A nanobody against a DUF6894 family protein

The target, a DUF6894 family protein from Hyphomicrobiales, has this sequence: MSRYFFNMVDGISISDPEGREFAGDLDGLRVEAIKDARQLISDAARSGSDISDRRFEICDEQGRLVLIVNFTEALDPEPQRPAVAAVHRR

The starting nanobody has this one: QVQLQESGGGLVQAGGSLRLSCAASGSIFDIYSWGWYRQAPGKQRELVAHSREGEGTYYADSVKGRFTISRDNAKNTVYLQMNSLKPEDTAVYYCNAKLIDDSGFVSDYWGQGTQVTVSS

Predicted starting complex, target first:
Amino acid sequence: MSRYFFNMVDGISISDPEGREFAGDLDGLRVEAIKDARQLISDAARSGSDISDRRFEICDEQGRLVLIVNFTEALDPEPQRPAVAAVHRR
Amino acid sequence: QVQLQESGGGLVQAGGSLRLSCAASGSIFDIYSWGWYRQAPGKQRELVAHSREGEGTYYADSVKGRFTISRDNAKNTVYLQMNSLKPEDTAVYYCNAKLIDDSGFVSDYWGQGTQVTVSS
Repeated sequence: MSRYFFNMVDGISISDPEGREFAGDLDGLRVEAIKDARQLISDAARSGSDISDRRFEICDEQGRLVLIVNFTEALDPEPQRPAVAAVHRR
Repeated sequence: QVQLQESGGGLVQAGGSLRLSCAASGSIFDIYSWGWYRQAPGKQRELVAHSREGEGTYYADSVKGRFTISRDNAKNTVYLQMNSLKPEDTAVYYCNAKLIDDSGFVSDYWGQGTQVTVSS
């Protein structure tokens, strides 16, 4: 379990003060970030806003930037099978 | 692999100017961020300036108005123009680049450092 901070960039950086615990590897963290971005885009669209030009800057507990996820990546089709239901589907 | 090579350091009198350069070579993909750091003897390394894609530049308060970071994307090179130099600017200056791959994973690269010495 490590804590990661999903800072959001929209011209300026908006800090994630609490972060979240995550037990997987960085590939799994990327999948989680894409899911979060997709949810935010959906919520914003309901309010008539387009936030697809934002991105996450994800930092670890030491403050190191480890992952960048552009919100446009959340508009792509569902990632290959394993990302959501990998070991769990037939 | 990626290597960063710094140049432009040296000895200069207070009030003078220097221009540092840092060029990236090797298997370069997307450079997300360029940074300049410095470390004086007996002190911790500190961020001097950085330039990130899609954001403005950042300068430490101690150098704001005197130093300017700039980049030449065609040459994969970052510069630090240092004007109105003071003895307290004496340090080893390090170039940093943060590259991202197709999946968004970030890798840090550092130069070897170049000495800047500002005499009274």

The site centres on the target's strand from Leu65 to Ile68, which pairs backbone to backbone with the binder's CDR3. On one side is a helix carrying target Leu26, Asp27 and Arg30. On the other, CDR1 and CDR2 meet target Arg55 and Glu57, near Val9 and a loop through Gly11, Ile12 and Ser13.

All the structures here, and every gain, loss or tie, come from computation rather than measurement. Residues are numbered sequentially along each chain, with no antibody numbering scheme. Each mutant is built on the baseline, the best design up to that point, and compared with it.

G104R, in CDR3, is a probable impairment, and a large one. Binder Gly104 makes a backbone hydrogen bond to target Ile68, and with arginine there the complex can no longer be modelled reliably. Glycine takes up little room and allows unusual backbone angles, so I suspect this close approach of the chains needs one or both of those properties.

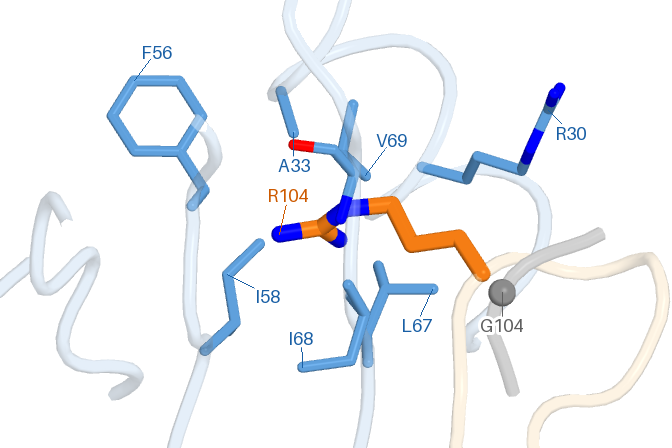
G104R laid onto the baseline pose near target Arg30, Leu67 and Ile68, with the old side chain gray, the new one orange and target residues blue. In every panel, a dashed line is a polar contact in that particular model; some don't hold up in repeat predictions, and the text doesn't count them.

The predicted effect of Y32V, in CDR1, is strongly negative. Binder Tyr32 hydrogen-bonds to target Arg55 and Glu57 and lies against both, as well as against Leu65 and Ile68. The valine mutant finds no convincing binding mode. Valine has neither the ring nor the hydroxyl, and presumably cannot span this mixed polar and greasy surface.

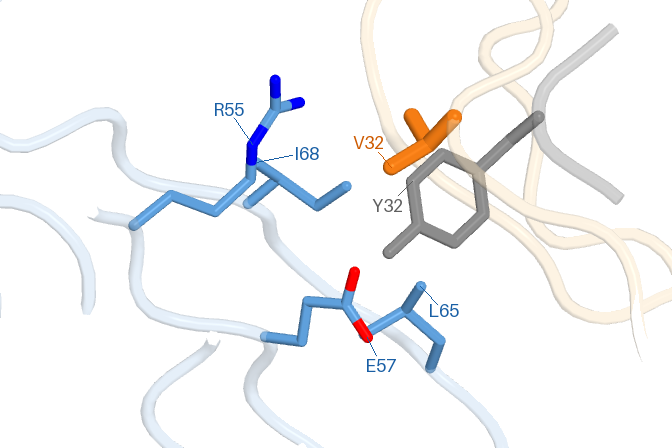
Y32V with target Arg55, Glu57, Leu65 and Ile68.

With E55L, in CDR2, predicted affinity improves over the baseline. Binder Glu55 forms a salt bridge with target Arg55, but also sits close to the like charge of target Glu57. Leucine gives up both and settles against target Val9, Gly11 and Ile12. An exposed salt bridge with a repulsion attached is apparently worth less than covering this hydrophobic patch. Leu55 goes into the baseline.

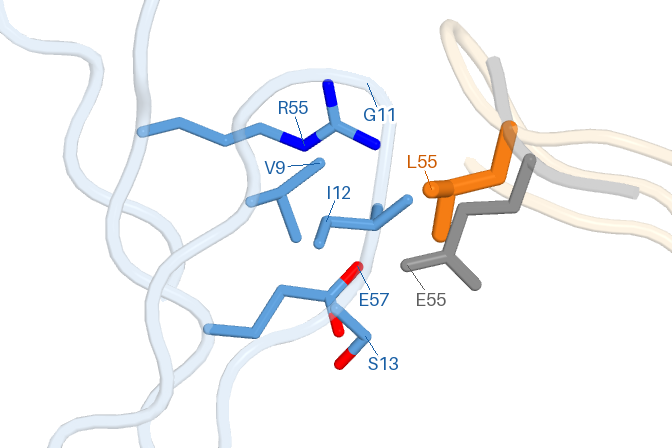
E55L with target Val9, Gly11, Ile12, Arg55 and Glu57.

Against this new baseline, a repeat of G104R loses heavily on predicted affinity. Once more, replacing the glycine that bonds to the backbone of target Ile68 leaves no trustworthy complex. The gain in CDR2 does not seem to buy any tolerance here.

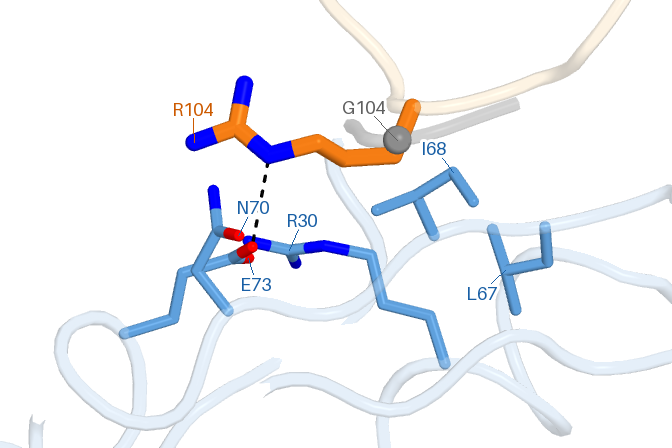
G104R with target Arg30, Leu67, Ile68, Asn70 and Glu73.

On this prediction, V106Y would make binding much weaker. Binder Val106, in CDR3, hydrogen-bonds backbone to backbone with target Val66, and nestles against Leu65, Val66 and Leu67. The tyrosine mutant cannot be placed with any certainty. Valine is compact and well suited to a strand, whereas a large ring may hold the paired backbones apart.

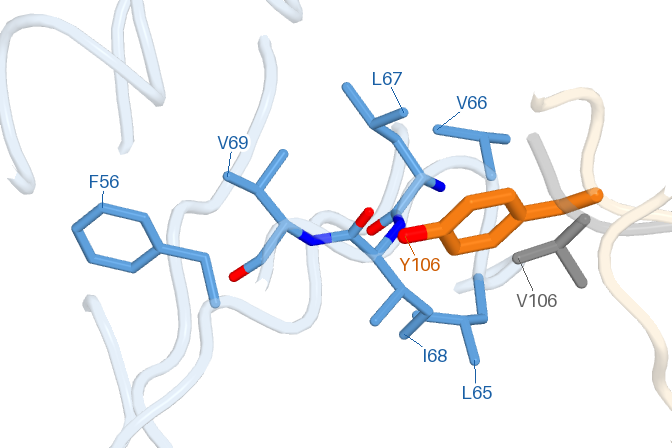
V106Y laid onto the baseline pose beside the target stretch from Leu65 to Val69.

F105P is a probable impairment, again severe. Binder Phe105 rests on target Leu26, Asp27 and Leu67, and with proline the model has no dependable docking. Proline removes the ring and constrains the backbone right between the strand-pairing residues Gly104 and Val106, and either change could contribute.

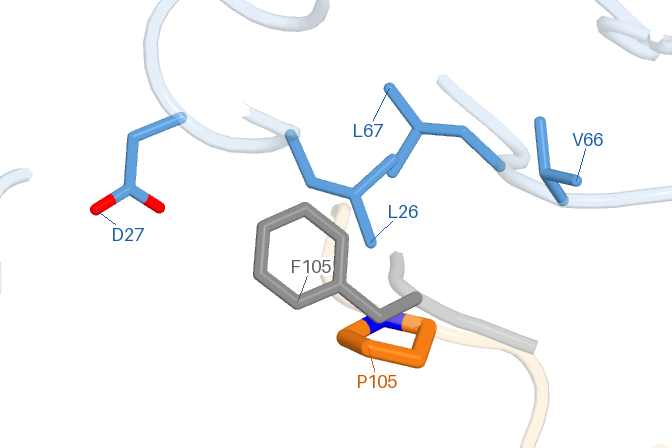
F105P with target Leu26, Asp27, Val66 and Leu67.

The computed effect of F105I on binding is about neutral. Isoleucine keeps the contact with target Leu26 but lets go of Asp27 and Leu67, and elsewhere binder Leu55 slips off target Gly11. An aromatic ring is therefore dispensable in the model, which suggests that proline's trouble lies more in its backbone. The baseline keeps Phe105.

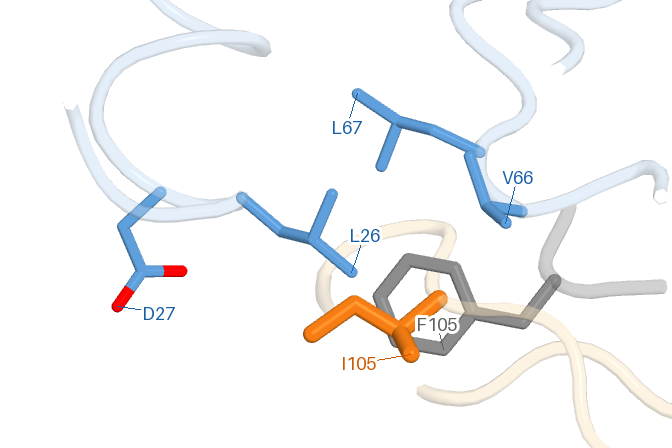
F105I with target Leu26, Asp27, Val66 and Leu67.

With E53Y and F105N together, predicted affinity falls far below the baseline. Binder Glu53, in CDR2, hydrogen-bonds through backbone to target Arg55, while Phe105 covers target Leu26 and Leu67. No credible complex survives the pair. A small polar amide looks a poor partner for those leucines, but the tyrosine could be responsible too.

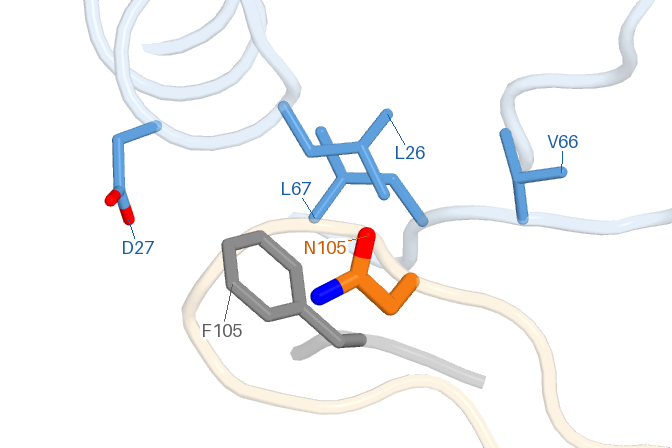
F105N laid onto the baseline pose near target Leu26, Asp27, Val66 and Leu67.

Against the baseline, the mutant with I100L and S103L wins on predicted affinity. Both swaps are in CDR3. Leu100 touches target Ile68 just as isoleucine does. Leu103 retains serine's backbone hydrogen bond to target Arg30 and adds side-chain contact with it. Binder Phe105 also gains Arg30 while leaving Asp27, and binder Leu55 loses Gly11.

The stem of an arginine is a useful nonpolar surface, and covering it is a plausible source of the gain, though neither swap is tested alone. Both are carried forward.

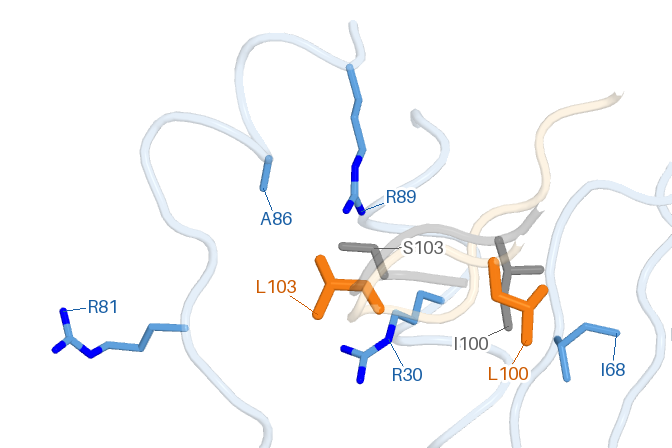
I100L and S103L with target Arg30, Ile68, Arg81, Ala86 and Arg89.

On this prediction, L100M with F105Y would make binding weaker. Met100 still meets target Ile68, and binder Val106 now reaches it too. Tyr105 keeps target Leu26 and Leu67 and gains a hydrogen bond to Asp27, but loses the contact with Arg30. That bond may not repay the cost of taking the hydroxyl out of water, or the more flexible methionine may be the liability. The baseline stands.

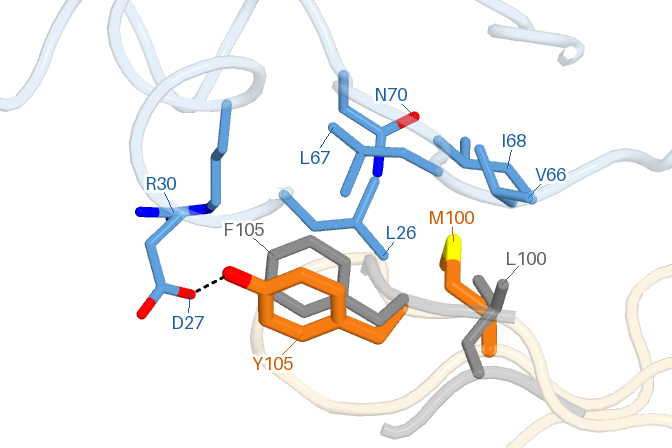
L100M and F105Y with target Leu26, Asp27, Arg30, Leu67 and Ile68.

L55H with F105D is a probable impairment on a large scale. Binder Leu55 covers target Val9 and Ile12, and Phe105 covers Leu26, Arg30 and Leu67. The mutant has no well-defined position on the target. Both swaps put polar groups on greasy patches, and the aspartate would also lie near target Asp27, so either could do the damage.

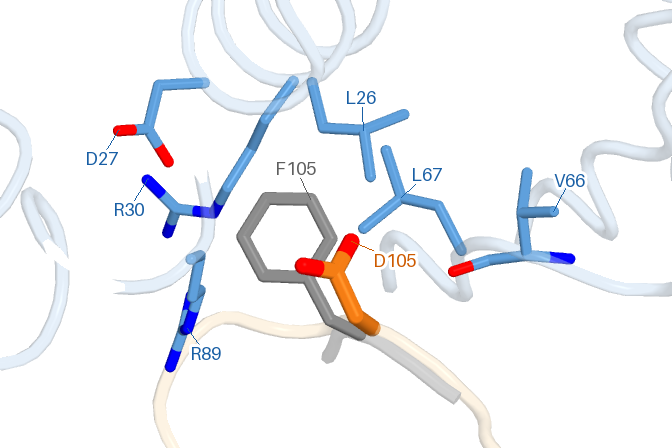
F105D laid onto the baseline pose near target Leu26, Asp27, Arg30 and Leu67.

The predicted effect of Y32K with G104D is sharply negative. The pair replaces the tyrosine that bonds to target Arg55 and Glu57 and the glycine that bonds to Ile68, and the modelled complex becomes unreliable. Opposite charges are available, Glu57 for the lysine and Arg30 for the aspartate, yet they bring no rescue. This fits the single swaps at both positions without telling us which matters more.

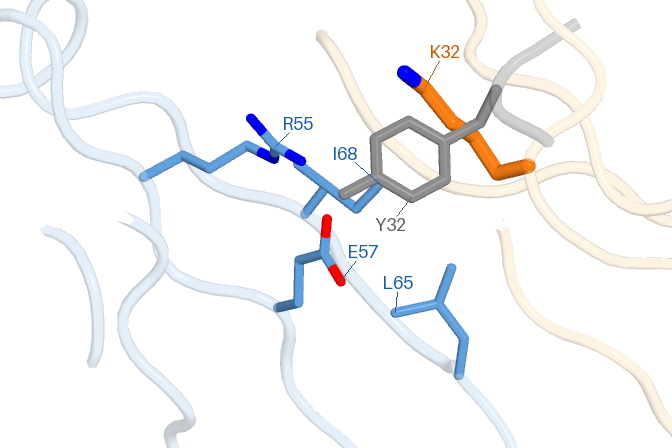
Y32K with target Arg55, Glu57, Leu65 and Ile68.

With L103W and V106W, expected affinity drops far below the baseline. Binder Leu103 lies along target Arg30 and Val106 against the strand around Val66, and with tryptophan at both no persuasive fit emerges. Given V106Y, crowding at 106 could be enough, so we learn little about how much bulk 103 accepts.

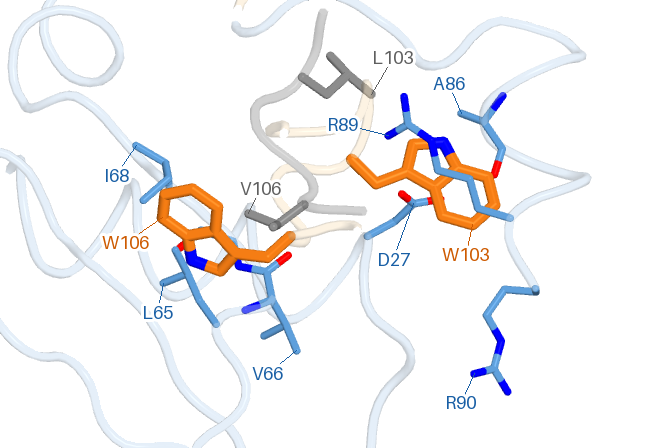
L103W and V106W laid onto the baseline pose near target Asp27, Leu65 to Ile68, and Arg89.

Against the baseline, the F29T mutant roughly ties on predicted affinity. Neither phenylalanine nor threonine at this CDR1 position makes lasting contact with the target, which is probably why so different a side chain matters so little. Phe29 stays.

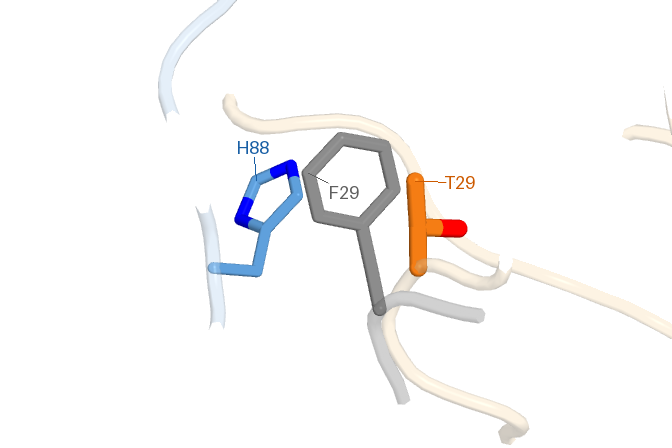
F29T with target His88.

On this prediction, D101T with D102G would make binding much weaker. These CDR3 aspartates only graze target Arg89, yet the mutant cannot be docked convincingly. Such faint contacts do not explain the loss. Asp101 might help shape the loop, or a glycine at 102 might loosen it, but both are guesses.

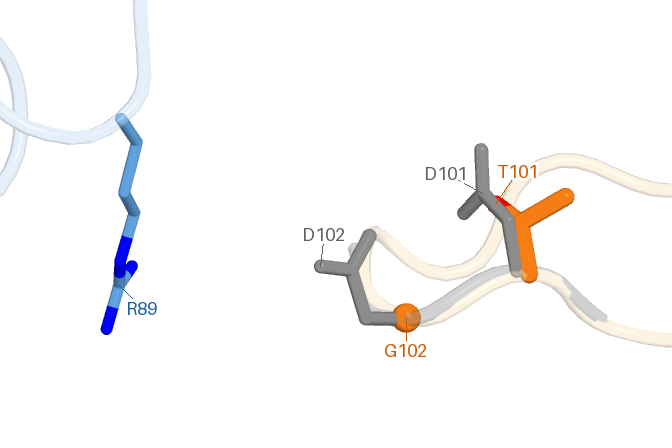
D101T and D102G with target Arg89.

Y32W is a probable impairment, and a major one. In place of tyrosine's hydrogen bonds to target Arg55 and Glu57 and its contacts with Leu65 and Ile68, we get no reliable arrangement at all. Tryptophan is aromatic, but it is wider and lacks the hydroxyl. Taken with valine, this suggests that the site wants tyrosine's particular shape and polar tip.

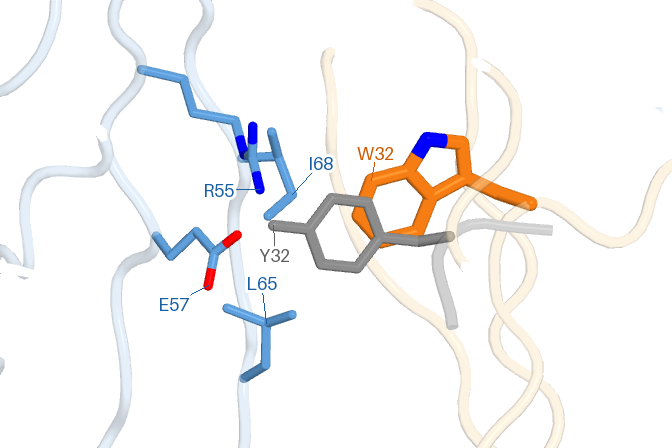
Y32W with target Arg55, Glu57, Leu65 and Ile68.

The predicted effect of G56S with D102S is positive. Binder position 56, in CDR2, has no persistent target contact before or after, and Ser102 gives up the aspartate's glancing touch on target Arg89. The only new feature is binder Arg52 drawing near target Arg55, a like-charge approach that should hardly help. The contacts do not account for the gain, and neither serine can be credited alone, although Asp102 is evidently replaceable here. Both swaps are kept.

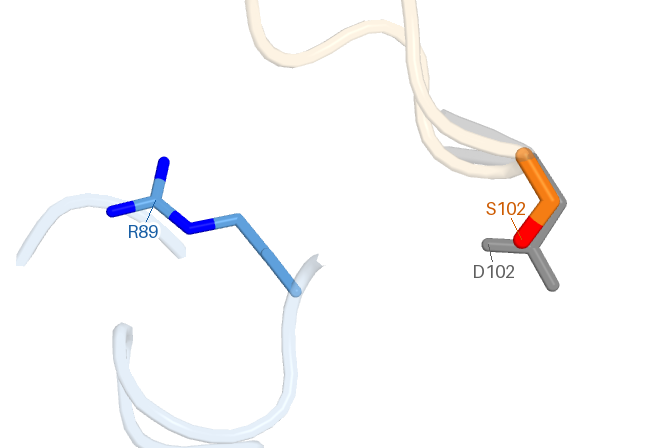
D102S with target Arg89.

That mutant is the best design overall. It carries E55L, G56S, I100L, D102S and S103L, has a confidently modelled interface, and is predicted to bind far better than the start.

Its sequence is: QVQLQESGGGLVQAGGSLRLSCAASGSIFDIYSWGWYRQAPGKQRELVAHSREGLSTYYADSVKGRFTISRDNAKNTVYLQMNSLKPEDTAVYYCNAKLLDSLGFVSDYWGQGTQVTVSS

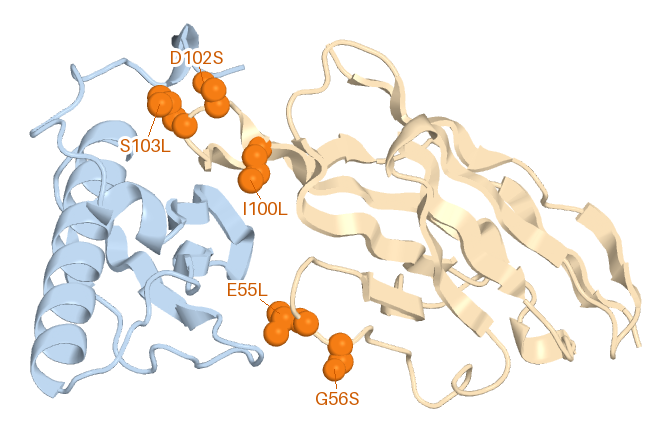
The final complex, with the target pale blue, the binder pale orange and the side chains that differ from the start as orange spheres.

For this target, the predictions favor a CDR3 that pairs closely with the backbone of target Val66 and Ile68, using glycine at binder 104 and a compact valine at 106. Between them, 105 suits a hydrophobic side chain, phenylalanine or isoleucine, facing target Leu26. They also favor tyrosine at binder 32, joining target Arg55 and Glu57 to the nonpolar Leu65 and Ile68. Binder Arg52's salt bridge to target Glu57, Glu53's backbone bond to Arg55 and Lys98's contact with Leu65 persist, though none is tested alone.

Around that core, the models prefer leucine at binder 55, over target Val9 and Ile12. As pairs, they favor leucines at binder 100 and 103, against target Ile68 and against Arg30 and Arg81 respectively, and serines at 56 and 102. They argue against replacing Tyr32 or Gly104, putting proline at 105 or placing a large ring at 106. Polar residues at 105 and the combined change of 101 to threonine and 102 to glycine also look best avoided, although that evidence comes only from double mutants.